Interviewer: A proline stands out in this site, on loops it shares with paired aspartates and tyrosines. The target is a bacterial carrier domain-containing protein, and the binder is an antibody Fv, numbered sequentially along each chain.

The target sequence: MITERLKKVILGELNLDDYYFQDSTTANLVPGWDSLKHIAILASIEKEYGIRFKSLEVIRLKNLGQLQELVARKVEEESERKGE

The starting design: VH: EVQLLESGGGLVQPGGSLRLSCAASGFTIRSYIMSWVRQAPGKGLEWVSSINWGNGGTYYADSVKGRFTISRDNSKNTLYLQMNSLRAEDTAVYYCARILIFKTGQKYGTDVWGQGTTVTVSS VL: QAVLTQPASLSASPGASASLTCTLRSGISVGDASIYWYQQKPGSPPQYLLRYYSDSKKQQGSGVPSRFSGSKDASANAGILLISGLQSEDEADYYCMILVNIALVFGGGTKLTVL

Modelled complex:
Amino acid sequence: MITERLKKVILGELNLDDYYFQDSTTANLVPGWDSLKHIAILASIEKEYGIRFKSLEVIRLKNLGQLQELVARKVEEESERKGE
Amino acid sequence: EVQLLESGGGLVQPGGSLRLSCAASGFTIRSYIMSWVRQAPGKGLEWVSSINWGNGGTYYADSVKGRFTISRDNSKNTLYLQMNSLRAEDTAVYYCARILIFKTGQKYGTDVWGQGTTVTVSS
Amino acid sequence: QAVLTQPASLSASPGASASLTCTLRSGISVGDASIYWYQQKPGSPPQYLLRYYSDSKKQQGSGVPSRFSGSKDASANAGILLISGLQSEDEADYYCMILVNIALVFGGGTKLTVL
């Protein structure tokens, strides 16, 4: 399930007022999501959440649902590191 | 002036094929999401297929998946729908449409539809 | 299971208001969707009326009178098209739509009769 927080980051980079997408949505089905925007979107997510993606993690993503799961996992990893 | 004009409809037997065309003027189809929407006689609107701007990602209604193919020719500014293995339930007026998607801060918009082309599938 | 459900018909008097509903199926929250509304008269293609997501994210179609407005009823999981000050030319078929990816998902439509 795509959170409102993640949705706002993506739409902000795409300059879209709203767009309904599902966990199964692929980037090629989102208006304006080309190669350059892909890089910008991932960087904006890293900034918004205070996380860092590894290249292999990004290459393996198939859809927005997997992106949300990756974000959630990276946030939990970061919280555990800081709490320790 | 922004216009869409469909052509290529007609009478065809079940199992036959047709190719619909949609000529666009006044804008560049590559820069928009373009769709085919059909309407059977006395029935409501049914989305058939769309093609995304730029990269041209395509998406199909389950009822036509595997039988219909949406495409475009950017040099001719023309959208196509290849319809194969036609069935009686494909009988409809087929509209070409430029889909309205709002940018941040946009207050007004207008979609663009063609007048439609009629496909009749009958023996 | 239909994604969007609209009543088949609705009647209202000139000068009155009509409230057209568009109910989303279970599993899709109206709060997450932009509801697009279209008017269609016989022999013509559909015409965009308005989009409603929230009071801060809504857009009127160019030339569409302000007496056409959108809203949502969260308890009914429904989008609403309100037409106030009904005129005889408002007699038409009305469709709601949500955009899912690049798919246009339409409701079944409501025939509005102005008596």

Designer: All structures and binding effects here are predicted, not measured. That proline, target Pro31, meets the heavy chain, while the light chain covers target Asp17 through Tyr20. Each candidate is made from and compared with the template, the best design so far.

Interviewer: With heavy-chain Trp53→Arg, is binding stronger or weaker?

Designer: Neither; it is predicted to be about equal. This CDR-H2 tryptophan rests on target Pro31 and Gly32, whereas arginine keeps only Gly32. Nearby contacts shift, but the large ring appears dispensable. The template stays.

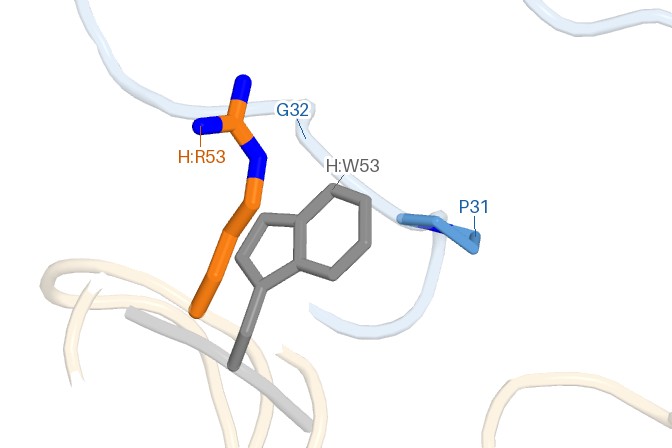
Heavy-chain Trp53→Arg, with the old side chain gray, the new one orange, and target Pro31 and Gly32 blue. Here and below, any dashes link polar atoms that lie close in one sampled model; the description keeps to bonds found in a majority of the models.

Interviewer: Could light-chain Ile28→Gln give a tighter hold?

Designer: No, the modelled hold stays similar. Isoleucine in CDR-L1 only grazes target Tyr20, and glutamine makes no lasting contact, so little seems at stake. Isoleucine remains.

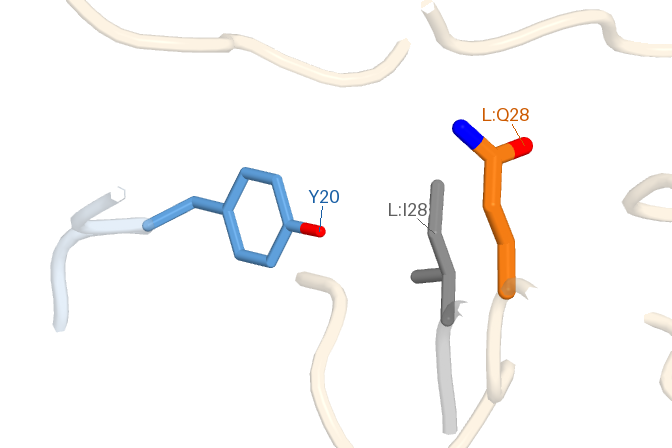
Light-chain Ile28→Gln beside target Tyr20.

Interviewer: Does light-chain Ala33→Val bring stronger binding?

Designer: Yes, stronger binding is predicted. Alanine in CDR-L1 has no steady contact, but valine reaches target Tyr20, probably giving the aromatic ring a nonpolar surface to lean on. Although heavy-chain Asn55 stops packing against target Asn28, this becomes the template.

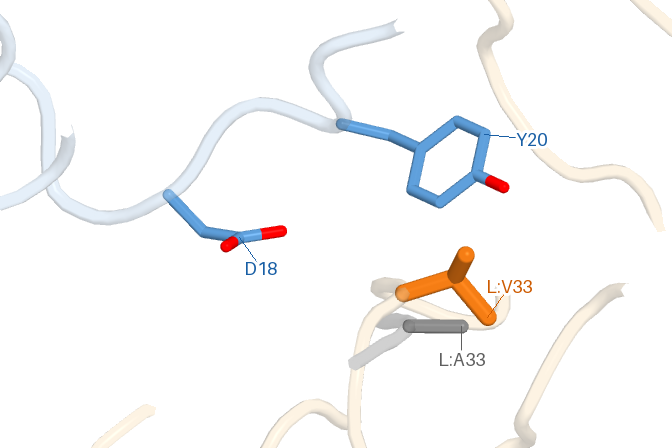
Light-chain Ala33→Val with target Asp18 and Tyr20.

Interviewer: Should a candidate with heavy-chain Ile33→Val and Gly57→Ser bind worse?

Designer: No, it is expected to bind better, and both substitutions carry forward. Valine in CDR-H1 preserves the packing against target Pro31. In CDR-H2, glycine only brushes target Asn28 and Leu29, while serine sits against Asn28 and hydrogen-bonds to its backbone and side chain. Elsewhere, contacts form with target Asp17, Asn28 and Pro31, and others with Gln22 and Thr25 disappear. The hydroxyl plausibly helps, but neither substitution is tested alone.

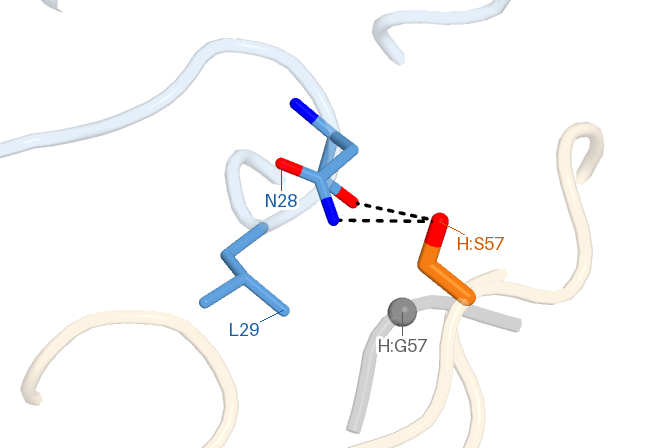
Heavy-chain Gly57→Ser with target Asn28 and Leu29.

Interviewer: What do heavy-chain Lys103→Trp and light-chain Asp32→Arg do to the interaction?

Designer: Nothing notable in the prediction. The CDR-H3 substitution trades packing against target Asn15 for Leu16. The CDR-L1 substitution gives up target Tyr20 for Met1 and a hydrogen bond to the Ile2 backbone. These exchanges may cancel, and neither is kept.

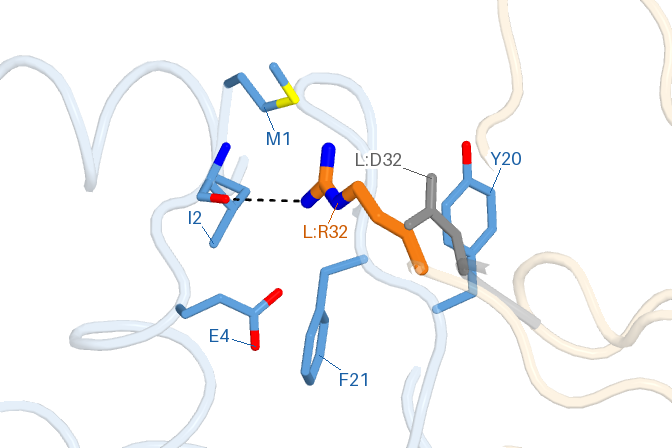
Light-chain Asp32→Arg with target Met1, Ile2, Glu4 and Tyr20.

Interviewer: Stronger or weaker with heavy-chain Asn55→Arg plus light-chain Arg51→Ser?

Designer: Far weaker, as predicted, with no reliable bound arrangement. In the template, the CDR-H2 asparagine hydrogen-bonds to the backbone of target Asn28 and Trp33, and the framework arginine forms a salt bridge with target Asp17. Removing that charge pair could be costly, but either substitution could be responsible.

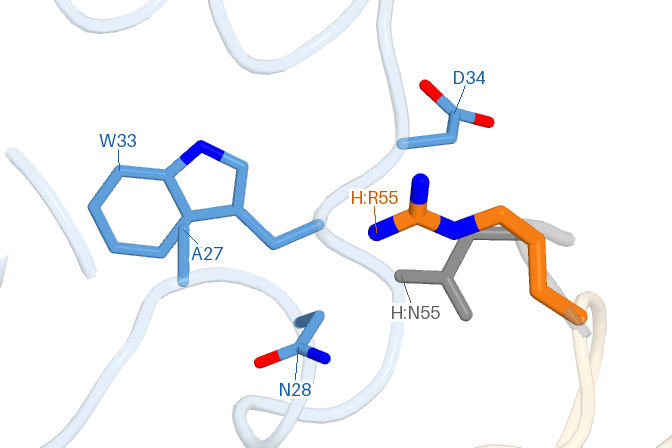
Heavy-chain Asn55→Arg with target Asn28, Trp33 and Asp34.

Interviewer: Could light-chain Ile102→Phe tighten the hold?

Designer: No, the predicted hold is much looser. This CDR-L3 isoleucine nestles against target Leu29 and Pro31. A rigid ring may be too bulky there, though the candidate's placement is too uncertain to show a clash.

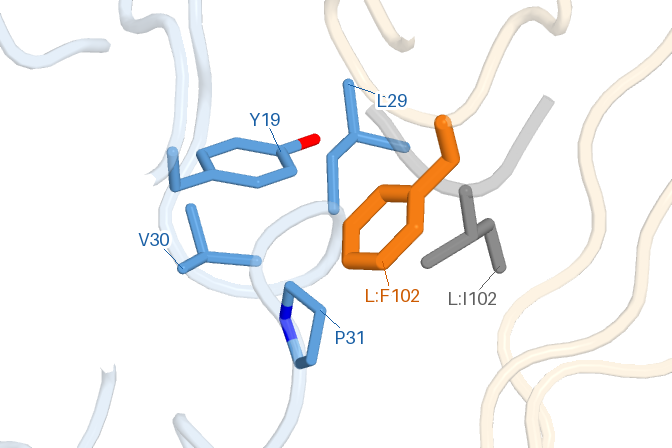
Light-chain Ile102→Phe with target Tyr19, Leu29 and Pro31.

Interviewer: Does heavy-chain Phe102→Val with light-chain Asn101→Gly strengthen binding?

Designer: No, computed binding weakens sharply. Valine in CDR-H3 keeps the backbone hydrogen bond to target Asp17 and adds packing there. Glycine in CDR-L3 keeps its backbone bond to target Tyr19 but loses Leu29. Light-chain Leu99 also lets go of target Tyr19, and light-chain Gln59 of target Asp17. Glycine might slacken its loop, but the two effects cannot be separated.

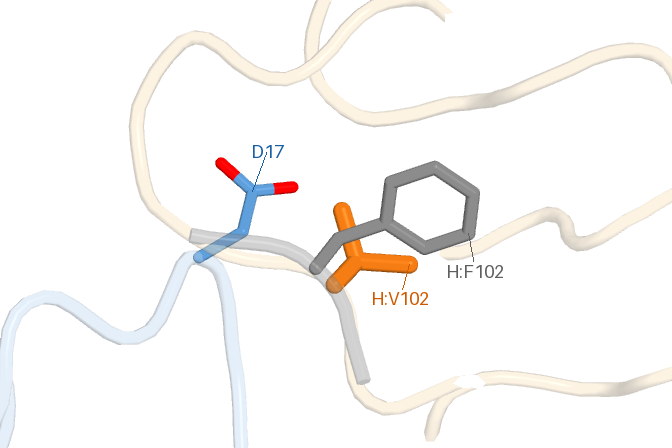
Heavy-chain Phe102→Val beside target Asp17.

Interviewer: Should heavy-chain Trp53→Leu with light-chain Ser34→His bind worse than the template?

Designer: Yes, far worse by prediction, and no dependable complex emerges. The template's tryptophan covers target Pro31 and Gly32, and its CDR-L1 serine hydrogen-bonds to target Asp18. Since arginine can replace that tryptophan, crowding by histidine is a reasonable suspicion, though leucine is not cleared.

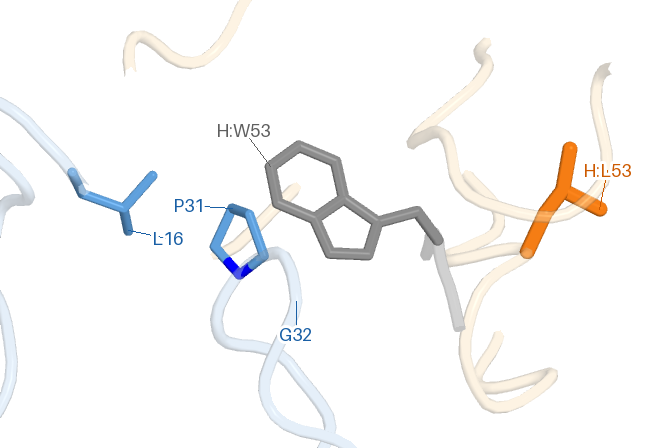
Heavy-chain Trp53→Leu, laid onto the template's pose, with target Leu16, Pro31 and Gly32.

Interviewer: Say what heavy-chain Asn55→Ser and light-chain Tyr53→Phe do together.

Designer: The modelled interaction holds about level. Serine loses asparagine's bonds to the target backbone, merely skimming Asn28 and Asp34, and heavy-chain Ser57 loses its bond to the target Asn28 backbone. Phenylalanine in CDR-L2 lies against target Asp18 as tyrosine does, suggesting the hydroxyl is optional. The template is unchanged.

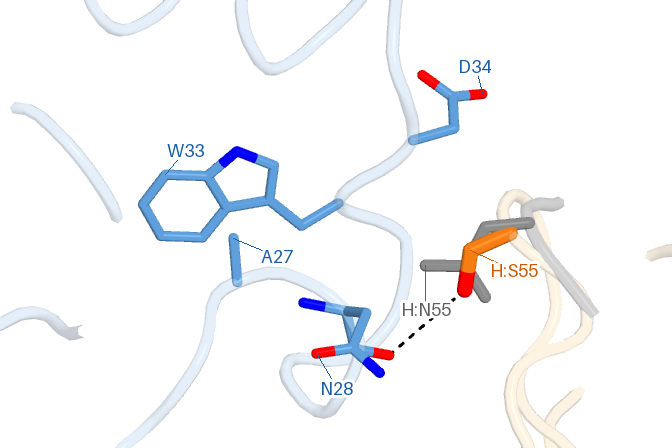
Heavy-chain Asn55→Ser with target Asn28, Trp33 and Asp34.

Interviewer: Which word fits binding with heavy-chain Ile101→Asn, stronger or weaker?

Designer: Weaker, by a wide predicted margin. This CDR-H3 isoleucine presses against target Pro31, and a polar amide probably suits that nonpolar ring poorly. The candidate cannot be placed with confidence, so its contacts are unknown.

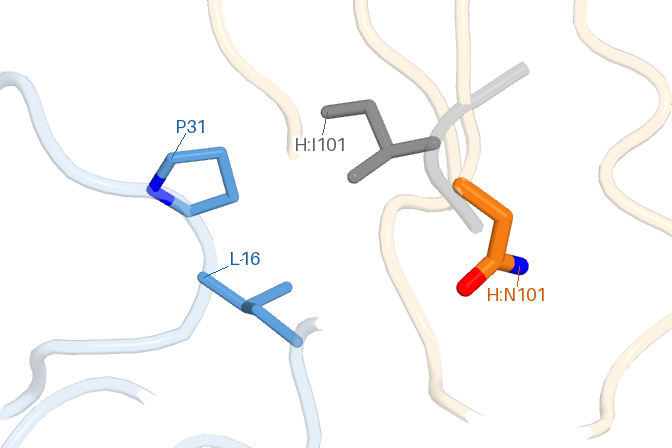
Heavy-chain Ile101→Asn with target Leu16 and Pro31.

Interviewer: Could heavy-chain Asn52→Val give a firmer grip?

Designer: No, a far looser one is predicted. Asparagine in CDR-H2 hydrogen-bonds to the backbone of target Asn28 and Val30. Valine's side chain cannot, and finds no stable contact. Other contacts with target Tyr19, Asn28 and Pro31 also go, despite gains at Gln22, so the amide may help seat the wider interface.

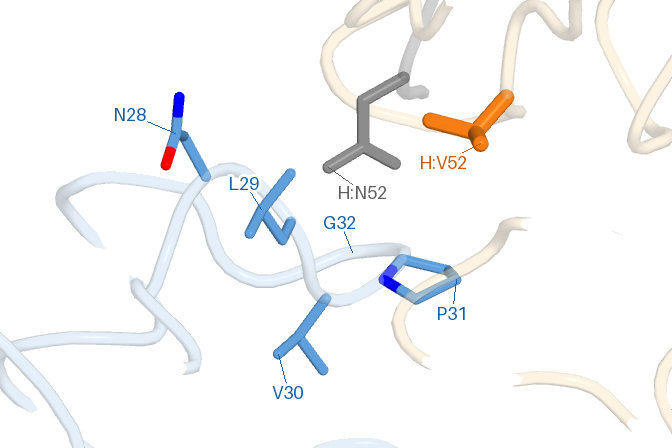
Heavy-chain Asn52→Val with target Asn28 through Gly32.

Interviewer: Does heavy-chain Phe102→Tyr bring stronger binding?

Designer: No, predicted binding roughly matches the template, which stays. Both residues bond to target Asp17 backbone to backbone, which should not depend on an added hydroxyl. Light-chain Gln59 loses its bond to that aspartate at little apparent cost.

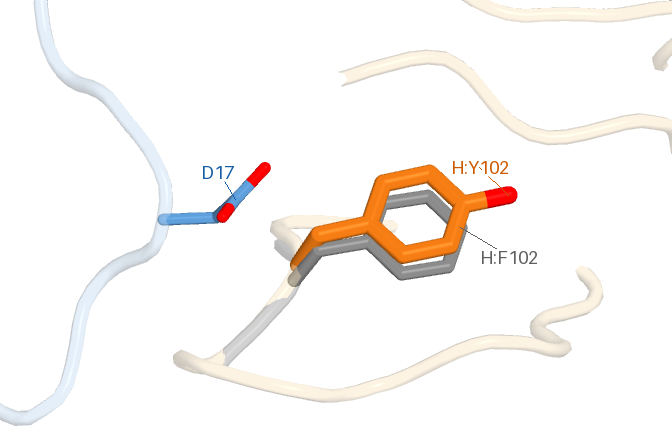
Heavy-chain Phe102→Tyr beside target Asp17.

Interviewer: Should the heavy-chain Trp53→Asp candidate bind worse?

Designer: No, it is predicted to bind better, and becomes the template. Aspartate still touches target Pro31 and replaces packing against Gly32 with a hydrogen bond to its backbone. A short acceptor may suit this spot, offering something the tryptophan, arginine and leucine side chains cannot.

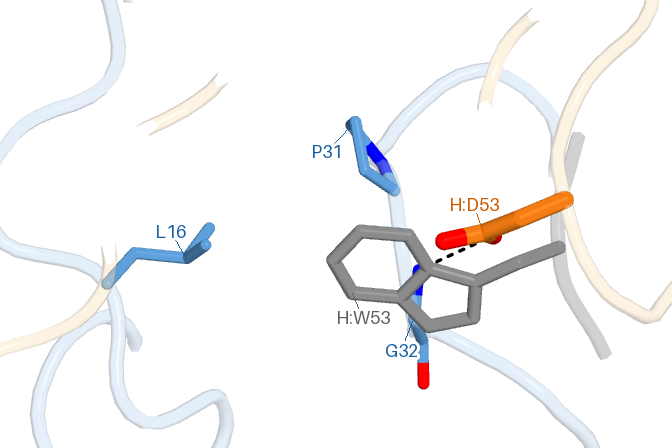
Heavy-chain Trp53→Asp with target Leu16, Pro31 and Gly32.

Interviewer: What does light-chain Val33→Tyr do to the interaction?

Designer: It greatly loosens the modelled interaction. Tyrosine still meets target Tyr20, but light-chain Val100 loses that ring, and light-chain Arg51 stops packing against target Asp17. Size seems to matter: alanine falls short, valine fits, and tyrosine probably displaces its neighbours.

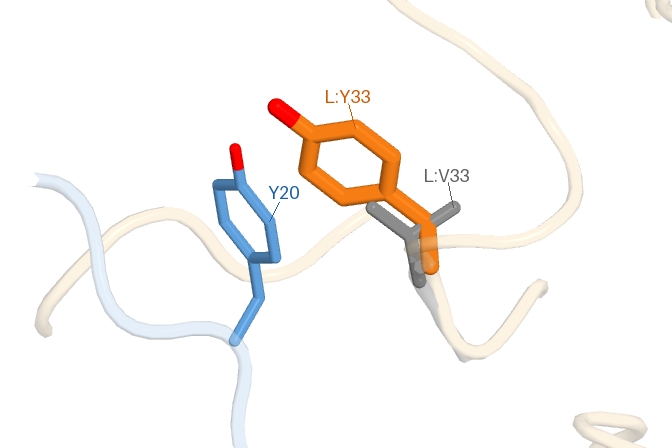
Light-chain Val33→Tyr beside target Tyr20.

Interviewer: Stronger or weaker with heavy-chain Phe102→Asn and Thr104→Leu?

Designer: Much weaker in the prediction, with no trustworthy placement. In the template, these CDR-H3 backbones pair with target Asp17 and Asn15 respectively. Threonine also rests on target Asn15 and hydrogen-bonds to the Leu16 backbone. Leucine lacks the hydroxyl for that bond, but losing the aromatic ring may matter too.

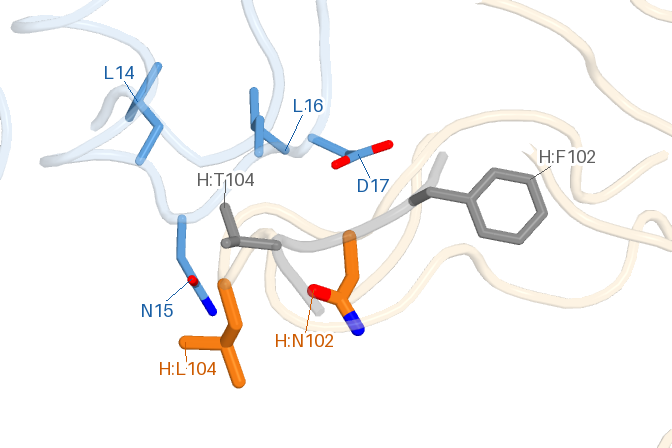
Heavy-chain Phe102→Asn and Thr104→Leu, laid onto the template's pose, with target Leu14 through Asp17.

Interviewer: Which design comes out best overall?

Designer: The one carrying light-chain Ala33→Val with heavy-chain Ile33→Val, Gly57→Ser and Trp53→Asp. It is predicted to bind far better than the start, with a confidently modelled interface.

Its sequence: VH: EVQLLESGGGLVQPGGSLRLSCAASGFTIRSYVMSWVRQAPGKGLEWVSSINDGNGSTYYADSVKGRFTISRDNSKNTLYLQMNSLRAEDTAVYYCARILIFKTGQKYGTDVWGQGTTVTVSS VL: QAVLTQPASLSASPGASASLTCTLRSGISVGDVSIYWYQQKPGSPPQYLLRYYSDSKKQQGSGVPSRFSGSKDASANAGILLISGLQSEDEADYYCMILVNIALVFGGGTKLTVL

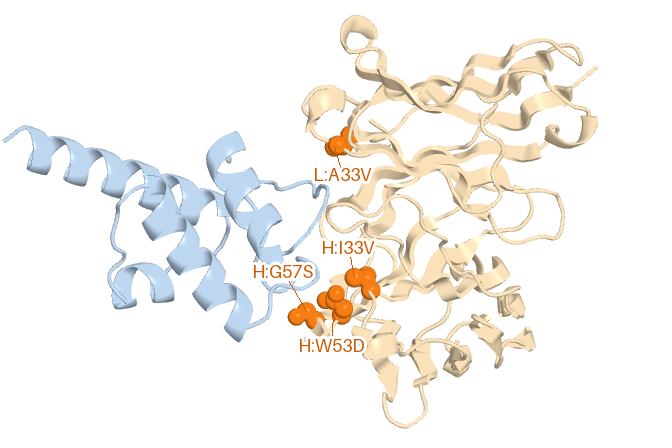
The whole final complex, target pale blue and binder pale orange, with side chains that differ from the start as orange spheres.

Interviewer: What does this target want from a binder?

Designer: The predictions favor medium-sized aliphatic side chains around target Pro31, at heavy-chain Val33 and Ile101 and light-chain Ile102, and against target Tyr20, at light-chain Val33. Along target Asn28 to Gly32, they favor short hydrogen-bonding groups: heavy-chain Asn52, Asp53 and probably Ser57.

For target Asn15 to Asp18, they favor keeping light-chain Arg51's charge, the hydroxyls of light-chain Ser34 and heavy-chain Thr104, and an aromatic residue at heavy-chain position 102. The evidence for their importance, as for light-chain Asn101, comes from paired substitutions and is less certain. The clearest things to avoid are aromatic bulk at light-chain positions 33 and 102, a polar replacement for heavy-chain Ile101, and a nonpolar one for heavy-chain Asn52.